The target was a polyketide cyclase from Nocardiaceae: MEQRFVVSAHRTLSVSPEEVWALTSDTSRYAEWVTDVRAVTTHHGTARTDGVYTEEVATLGRFTSHATWTVRHLEPNRLRIDSGEGFAPLTNVANVFRFAPLSGATSTAMTFEFWFDVAPSWLGRIVRPIATAGMSARFDVSMCNLEALILSERTASIR

The starting design was a 72-residue helical minibinder: DDDDEEDDEFVKKKYGEEGLEKGKELKKVAKKIEKGESDDLKKLKKLALEFLKLLVKKGMSPLVYNLIKENL

The predicted pose of the binder on its target:
């Protein structure tokens, strides 16, 4: 029986689901809010099924790693699923972004889930608890940055 | 699941004979601890870091390595 791991973080954002969706669906902007992303080196702008984008991720000093994502599923303002490559020894990687309206759709309950297997499978028993602790905190910081970015833009462009 | 032969073939193909040897050593220690036959967590940590350092040379994500190292 295959074991699949998940790391998640949840945050209530004081911004609307439409605002959250607009920014998170713009794949060119992830370096502005996603922790450790230095740049998006390839992309197709707004996320669309089968769209591919590649992130340069900051790592050991001057060394950089690359993660490649393929958009698999979109439900506007509700759900986004991307599959990922470049996380060895983590395999079958997926990002799942969930959004739910709160307070008459003026706030958003956002959940970020990171799904993965580990190859070889026995290594997963060692890696999962360690990776879980580090990744969850980074996801929360990213959501905090996302909220701050939206609020900053709202002030500059009041409607 | 616990398919040791398939895992060994994967490690050998992806990370070479050195990876296979280090991986088998780490796997043995990890399984003993899981079964309650050992509690030598220091040995587990040491072998895990040695294995992961080898994997980085063979294309493992430096981000994943750094996260593991920081939390060991």
């Amino acid at each position: 029986m295959e074991q699949r791991f998940v790391v998640s973080a949840h945050r209530t954002l004081s911004v609307s689901p439409e605002e959250v969706w607009a920014l998170t669906s713009d794949t060119s902007r992830y370096a502005e809010w996603v922790t450790d992303v230095r740049a998006v080196t390839t992309h197709h702008g707004t996320a669309r099924t089968d769209g591919v984008y590649t992130e340069e991720v900051a790592t050991l000093g001057r060394f950089t790693s690359h993660a490649t994502w393929t958009v698999r599923h979109l439900e506007p303002n509700r759900l986004r699923i991307d599959s990922g490559e470049g996380f060895a020894p983590l395999t079958n990687v997926a990002n799942v972004f969930r959004f739910a309206p709160l307070s008459g759709a003026t706030s958003t309950a956002m959940t970020f889930e990171f799904w993965f297997d580990v190859a070889p499978s026995w290594l997963g028993r060692i890696v999962r608890p360690i990776a879980t602790a580090g990744m969850s905190a980074r996801f929360d910081v990213s959501m905090c940055n996302l909220e701050a970015l939206i609020l900053s833009e709202r002030t500059a462009s009041i409607r | 699941d616990d398919d040791d032969e398939e895992d060994d073939e994967f490690v050998k193909k992806k990370y070479g004979e050195e990876g296979l040897e280090k991986g088998k050593e780490l796997k043995k220690v990890a399984k003993k601890i899981e079964k309650g036959e050992s509690d030598d967590l220091k040995k587990l940590k040491k072998l895990a870091l040695e294995f992961l350092k080898l994997l980085v040379k063979k294309g493992m994500s430096p981000l994943v390595y750094n996260l593991i190292k920081e939390n060991l």

The site was largely hydrophobic. Binder helices 1 to 3 met the target around Pro120, Trp122 and Ile126, while helix 4 and its preceding loop reached target Leu60, the Phe87 to Leu90 loop and the helical surface around Ile130. All structures and binding effects here were computed, and none is an experimental measurement. Each mutant was compared with its parent, the best design up to that point.

## Mutant 1: L63Q

L63Q was predicted to boost binding and became the parent. In helix 4, glutamine kept leucine's packing against target Val57 and added a backbone-mediated hydrogen bond with target Ser65, which may explain the gain.

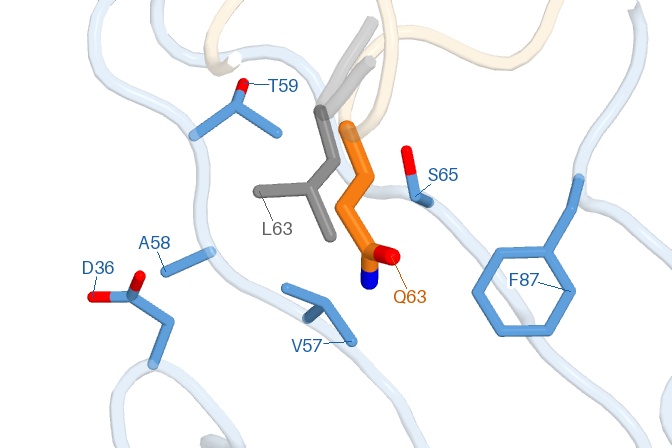
L63Q near target Val57 and Ser65, with the old side chain gray, the new one orange and target residues blue. Throughout, dashed lines are the polar contacts of just the one model drawn; the text goes by what most predictions agree on, which may be fewer bonds.

## Mutant 2: D7E/N71M

D7E/N71M scored far below the parent, with no reliable pose. Binder Asp7 had hydrogen-bonded to target Ser121, whereas Asn71 only grazed the target. The longer glutamate may have spoiled that hydrogen bonding, though neither substitution was tested alone.

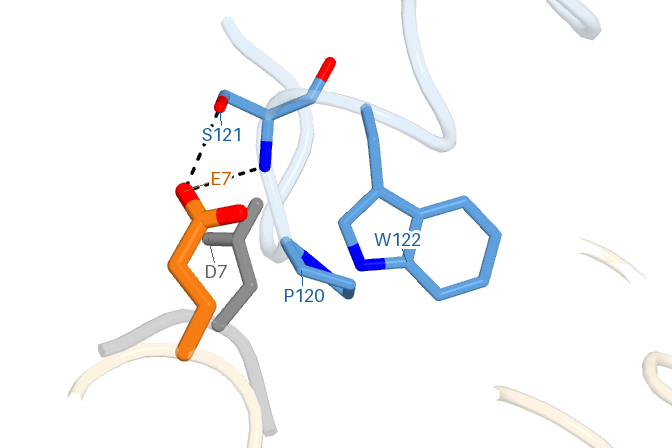
D7E beside target Pro120, Ser121 and Trp122.

## Mutant 3: L26I/L67P

L26I/L67P ranked much lower and could not be placed confidently. Binder Leu26 had contacted target Trp122 and Ile126, and binder Leu67 had covered target Ala131, Gly134 and Met135. Proline, lacking an amide hydrogen, plausibly disrupted helix 4, but the isoleucine may also have contributed.

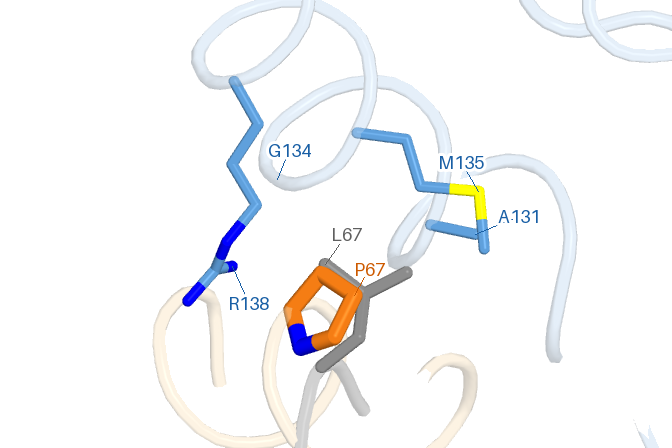
L67P with target Ala131, Gly134 and Met135.

## Mutant 4: V11Y

V11Y was predicted to diminish binding sharply. Val11 in binder helix 1 had rested against target Pro120. A tyrosine ring may be too bulky there, although no dependable pose emerged to show it.

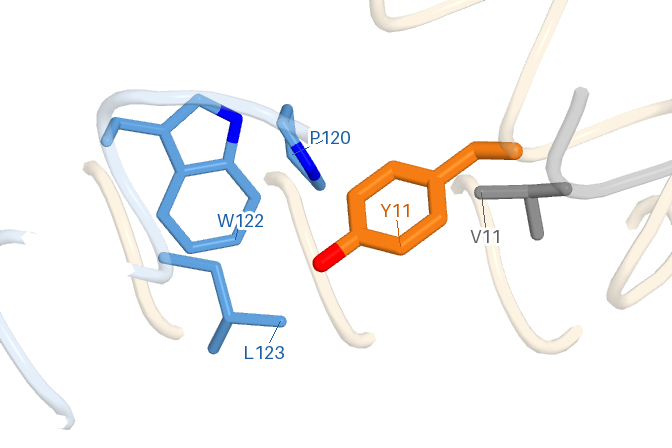
V11Y near target Pro120, Trp122 and Leu123.

## Mutant 5: E17D/S61F/L67S

E17D/S61F/L67S came out far behind in the prediction, its placement uncertain. Binder Glu17 had made no lasting contact, so suspicion fell on binder Ser61, whose backbone had paired with target Ala88, and on the loss of binder Leu67's hydrophobic packing.

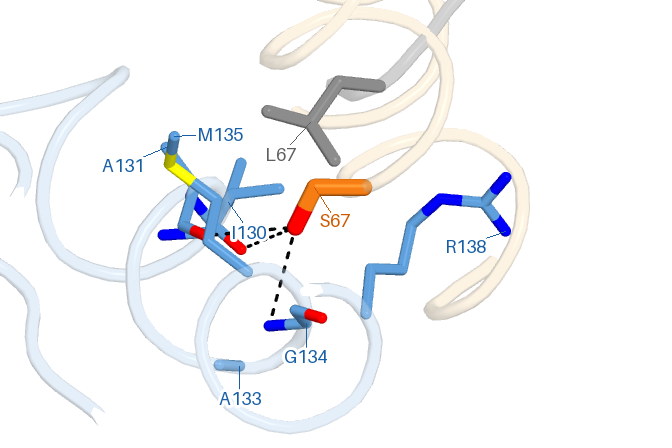
L67S facing target Ala131, Gly134 and Met135.

## Mutant 6: V64W

V64W scored below the parent. In helix 4, valine had nestled against target Phe87, Pro89 and Leu90. Tryptophan kept Leu90 but reached across to target Val127, Ala131 and Met135, while binder Leu67 lost Ala131 and Met135. The indole apparently competed with its own neighbor.

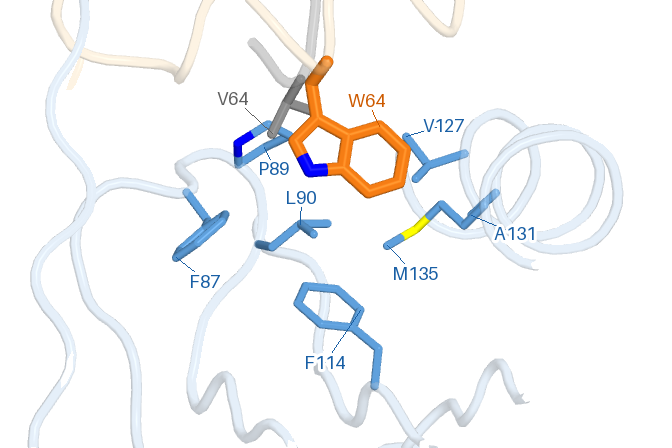
V64W among target Phe87, Leu90, Ala131 and Met135.

## Mutant 7: F10Y/A30I

F10Y/A30I ranked much higher, and both substitutions were carried forward. Binder Tyr10 met target Ala119 and Pro120 just as phenylalanine had. In helix 2, Ala30 had scarcely reached target Ile126, whereas isoleucine packed against target Trp122, Arg125 and Ile126. Filling that space seemed the likelier cause, although it was not isolated.

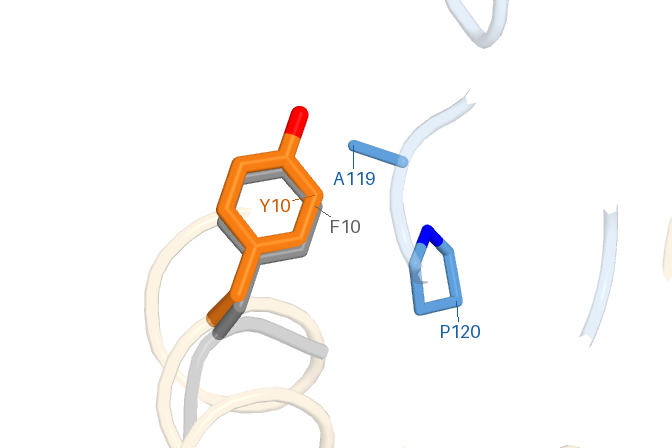
F10Y beside target Ala119 and Pro120.

## Mutant 8: I30V

I30V scored about level with the parent, which was retained. Valine held target Arg125 and Ile126 but lost Trp122, suggesting that a smaller branched side chain sufficed here.

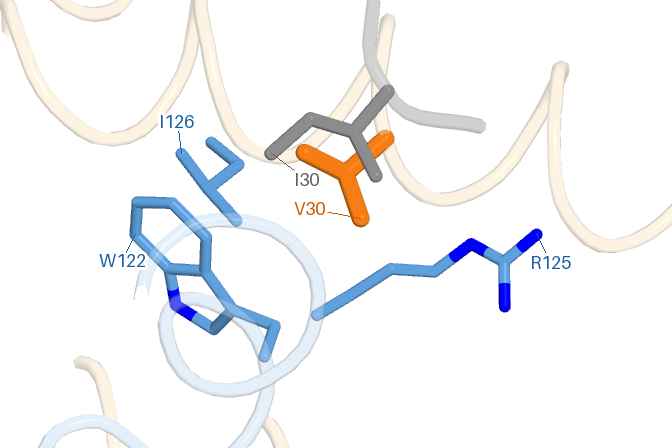
I30V with target Trp122, Arg125 and Ile126.

## Mutant 9: K57E/M60Y

K57E/M60Y came out ahead in the prediction and became the parent. Binder loop position 60 moved from target Pro89 to Gly86 and Ala88, while position 57, previously without steady contact, brushed target Phe63. Binder Tyr15, Leu52 and Leu55 also engaged the target loop, although some contacts around target Trp122 were lost. The benefit may have come from this broader resettling.

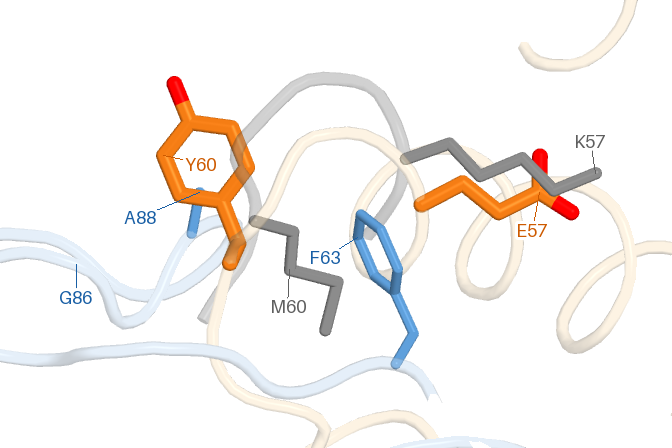
M60Y and K57E near target Phe63, Gly86 and Ala88, with the old binder overlaid on the new pose.

## Mutant 10: Y65V/I68V

Y65V/I68V was predicted to diminish binding greatly. Binder position 65 lost its packing against target Leu60, and position 68 now only skimmed target Ile130. Shortening both side chains probably left helix 4 covering too little hydrophobic surface.

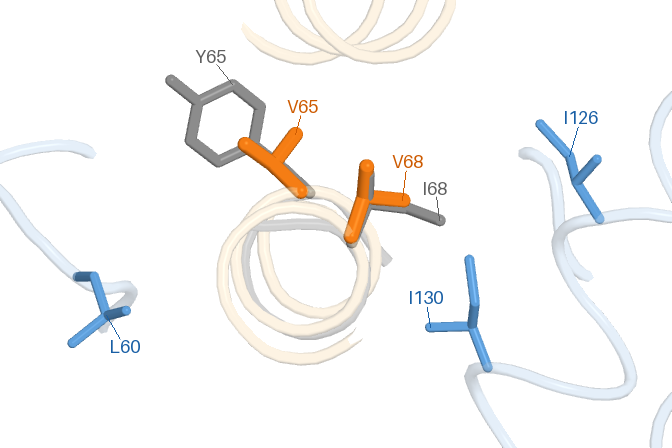
Y65V and I68V with target Leu60, Ile126 and Ile130.

## Mutant 11: S61F/L67S

S61F/L67S ranked lower. Binder Phe61 preserved the backbone hydrogen bond to target Gly86 and added packing against target Val57. Binder Ser67 traded leucine's contacts with target Ala131, Gly134 and Met135 for a hydrogen bond to the Ile130 backbone, probably a poor exchange on so nonpolar a surface.

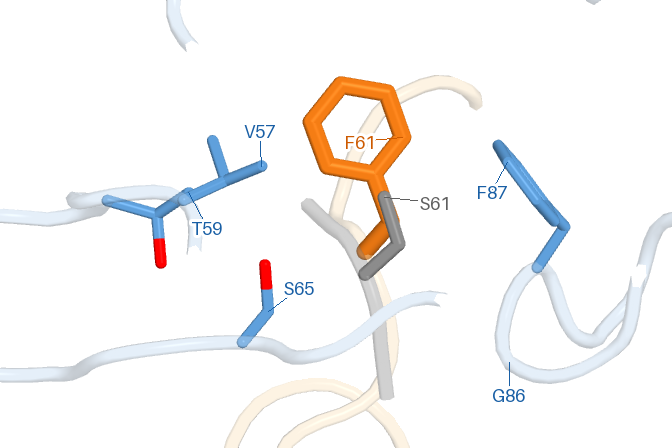
S61F near target Val57, Gly86 and Phe87.

## Mutant 12: L26F/I30F

L26F/I30F scored far below the parent. Binder Phe26 added target Ile126, but position 30 exchanged target Trp122 and Ile126 for Arg125, which binder Glu34 stopped packing against. The paired rings may have crowded this face of helix 2.

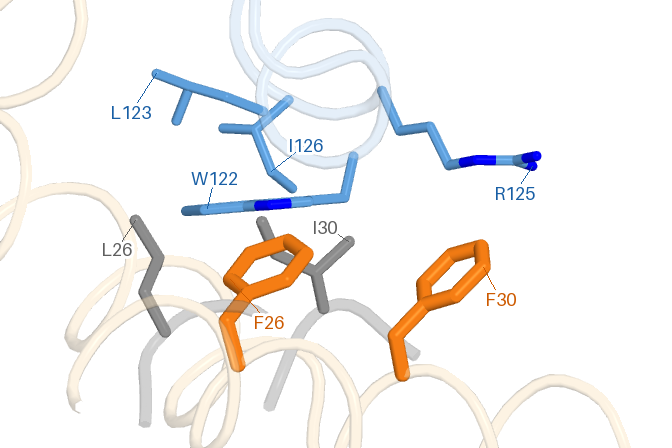
L26F and I30F beside target Trp122, Arg125 and Ile126.

## Mutant 13: S61F/V64I/L67S

S61F/V64I/L67S came out far behind in the prediction. Binder position 64 lost target Pro89, binder Phe61 switched its backbone pairing from target Gly86 to Ala88, and binder Ser67 hardly reached target Ile130. The drop exceeded that for S61F/L67S, suggesting that even one extra carbon at position 64 fitted poorly in this background.

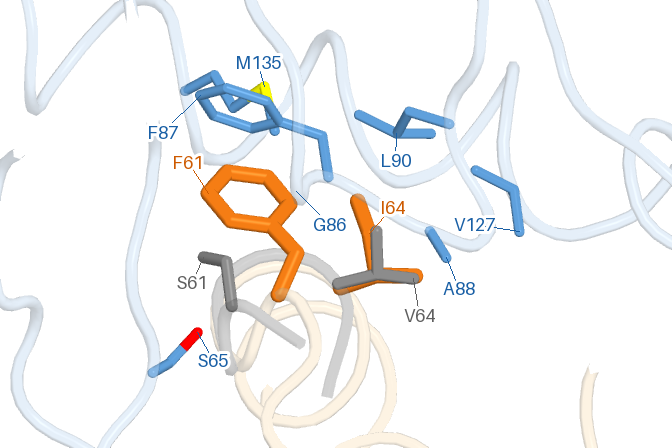
S61F and V64I among target Phe87, Ala88, Leu90 and Val127.

## Mutant 14: V11L/E70D

V11L/E70D left the ranking essentially unchanged and was not kept. Leucine maintained valine's contact with target Pro120, while the shorter aspartate lost the salt bridge to target Arg138. That bridge seemed dispensable, unless new contacts from binder Asp7 and Tyr10 compensated.

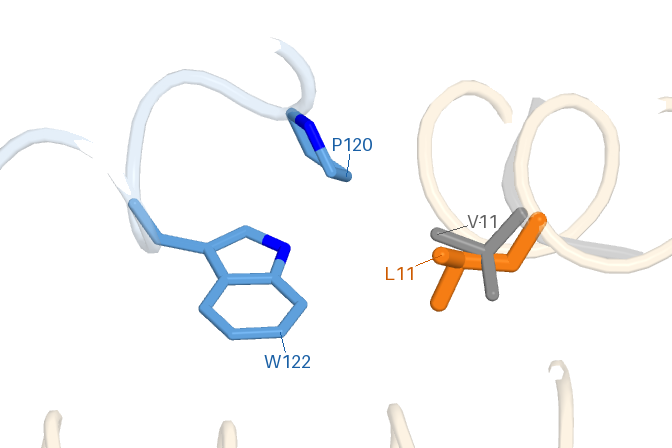
V11L near target Pro120 and Trp122.

## Mutant 15: L52T

L52T roughly tied with the parent, which stayed in place. In helix 3, threonine gave up leucine's packing against target Pro89 and only grazed target Leu123. New packing by binder Phe51 on target Pro120 and Trp122 may have offset the loss.

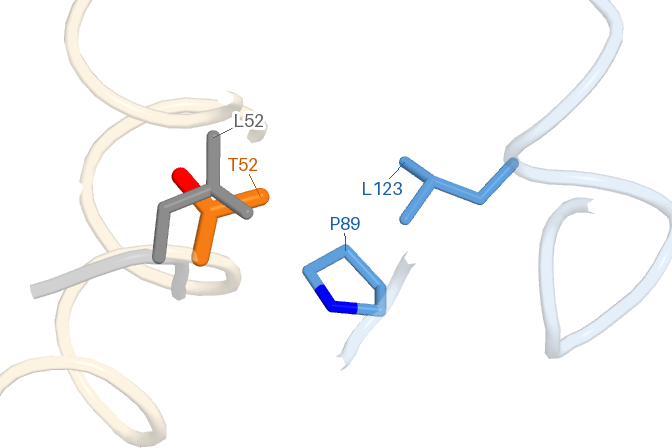
L52T with target Pro89 and Leu123.

## Mutant 16: L26F/G59H

L26F/G59H ranked much lower. Binder Phe26 again gained target Ile126, while binder Ile30 lost target Trp122 and Ile126. Both L26F mutants thus displaced position 30, hinting at crowding. However, histidine also lost glycine's faint contact with target Ser65 and His66, and may have strained the binder loop.

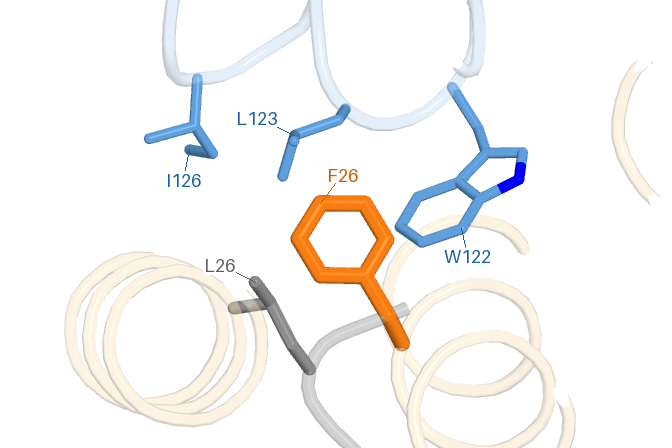
L26F beside target Trp122, Leu123 and Ile126.

## Mutant 17: A48M/L55Y

A48M/L55Y was predicted to diminish binding. In helix 3, methionine packed against target Leu123 and Ile126 where alanine had made little contact, and tyrosine retained leucine's contacts with target Ala88 and Pro89. These contacts did not explain the decline.

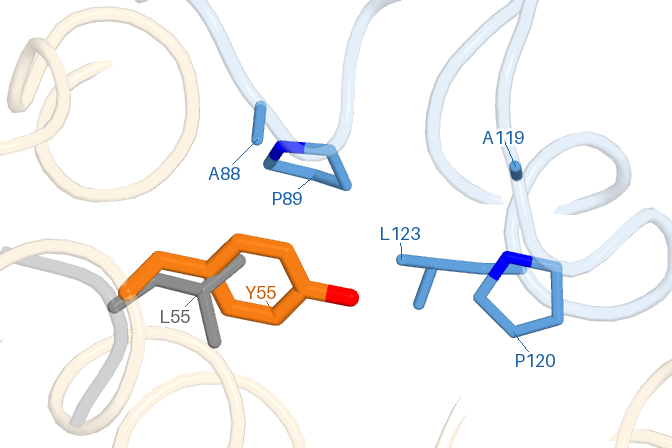
L55Y near target Ala88 and Pro89.

## Mutant 18: L52T/Y60A/N71M

L52T/Y60A/N71M scored above the parent and was kept. Binder Met71 extended asparagine's contact with target Ile130 to Ala133 and Gly134. Binder Ala60 kept target Ala88 but lost Gly86, and binder Thr52 left the interface. Since L52T alone had been neutral, methionine's nonpolar reach or the smaller loop residue probably helped, but their effects were not separated.

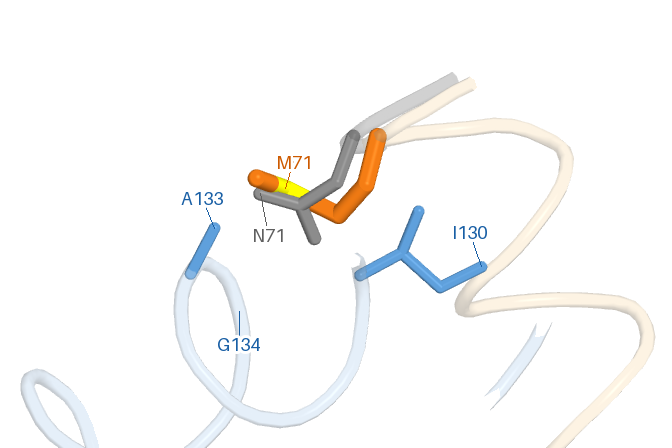
N71M facing target Ile130, Ala133 and Gly134.

## What the predictions favored

The best design, mutant 18, carried F10Y/A30I/L52T/K57E/M60A/L63Q/N71M and ranked far above the start, with a confidently modelled interface: DDDDEEDDEYVKKKYGEEGLEKGKELKKVIKKIEKGESDDLKKLKKLALEFTKLLVEKGASPQVYNLIKEML

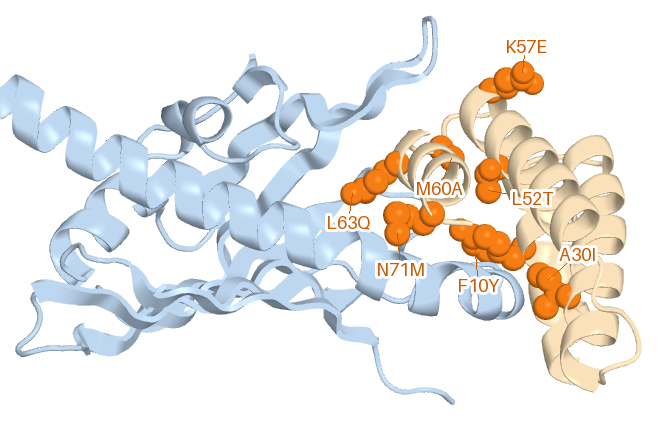
The final complex, with the target pale blue, the binder pale orange and side chains differing from the start as orange spheres.

Around target Trp122 and Ile126, the predictions favored medium aliphatic side chains on the binder: leucine at 26 and isoleucine or valine at 30. Flanking them, binder Asp7 hydrogen-bonded to target Ser121, binder Glu34 paired with target Arg125, and valine or leucine at 11 covered target Pro120.

Along binder helix 4, they favored glutamine at 63, a compact valine at 64 against target Pro89 and Leu90, and tyrosine at 65 on target Leu60. Nonpolar Leu67, Ile68 and Met71 on the binder covered the target helix from Ile130 to Gly134, while binder Ser61 paired with the target loop's backbone.

The substitutions to avoid were large aromatics at binder positions 11 and 64. Combined mutants also argued against phenylalanine at 26 and 30, proline or serine at 67, and shortening 65 and 68 together.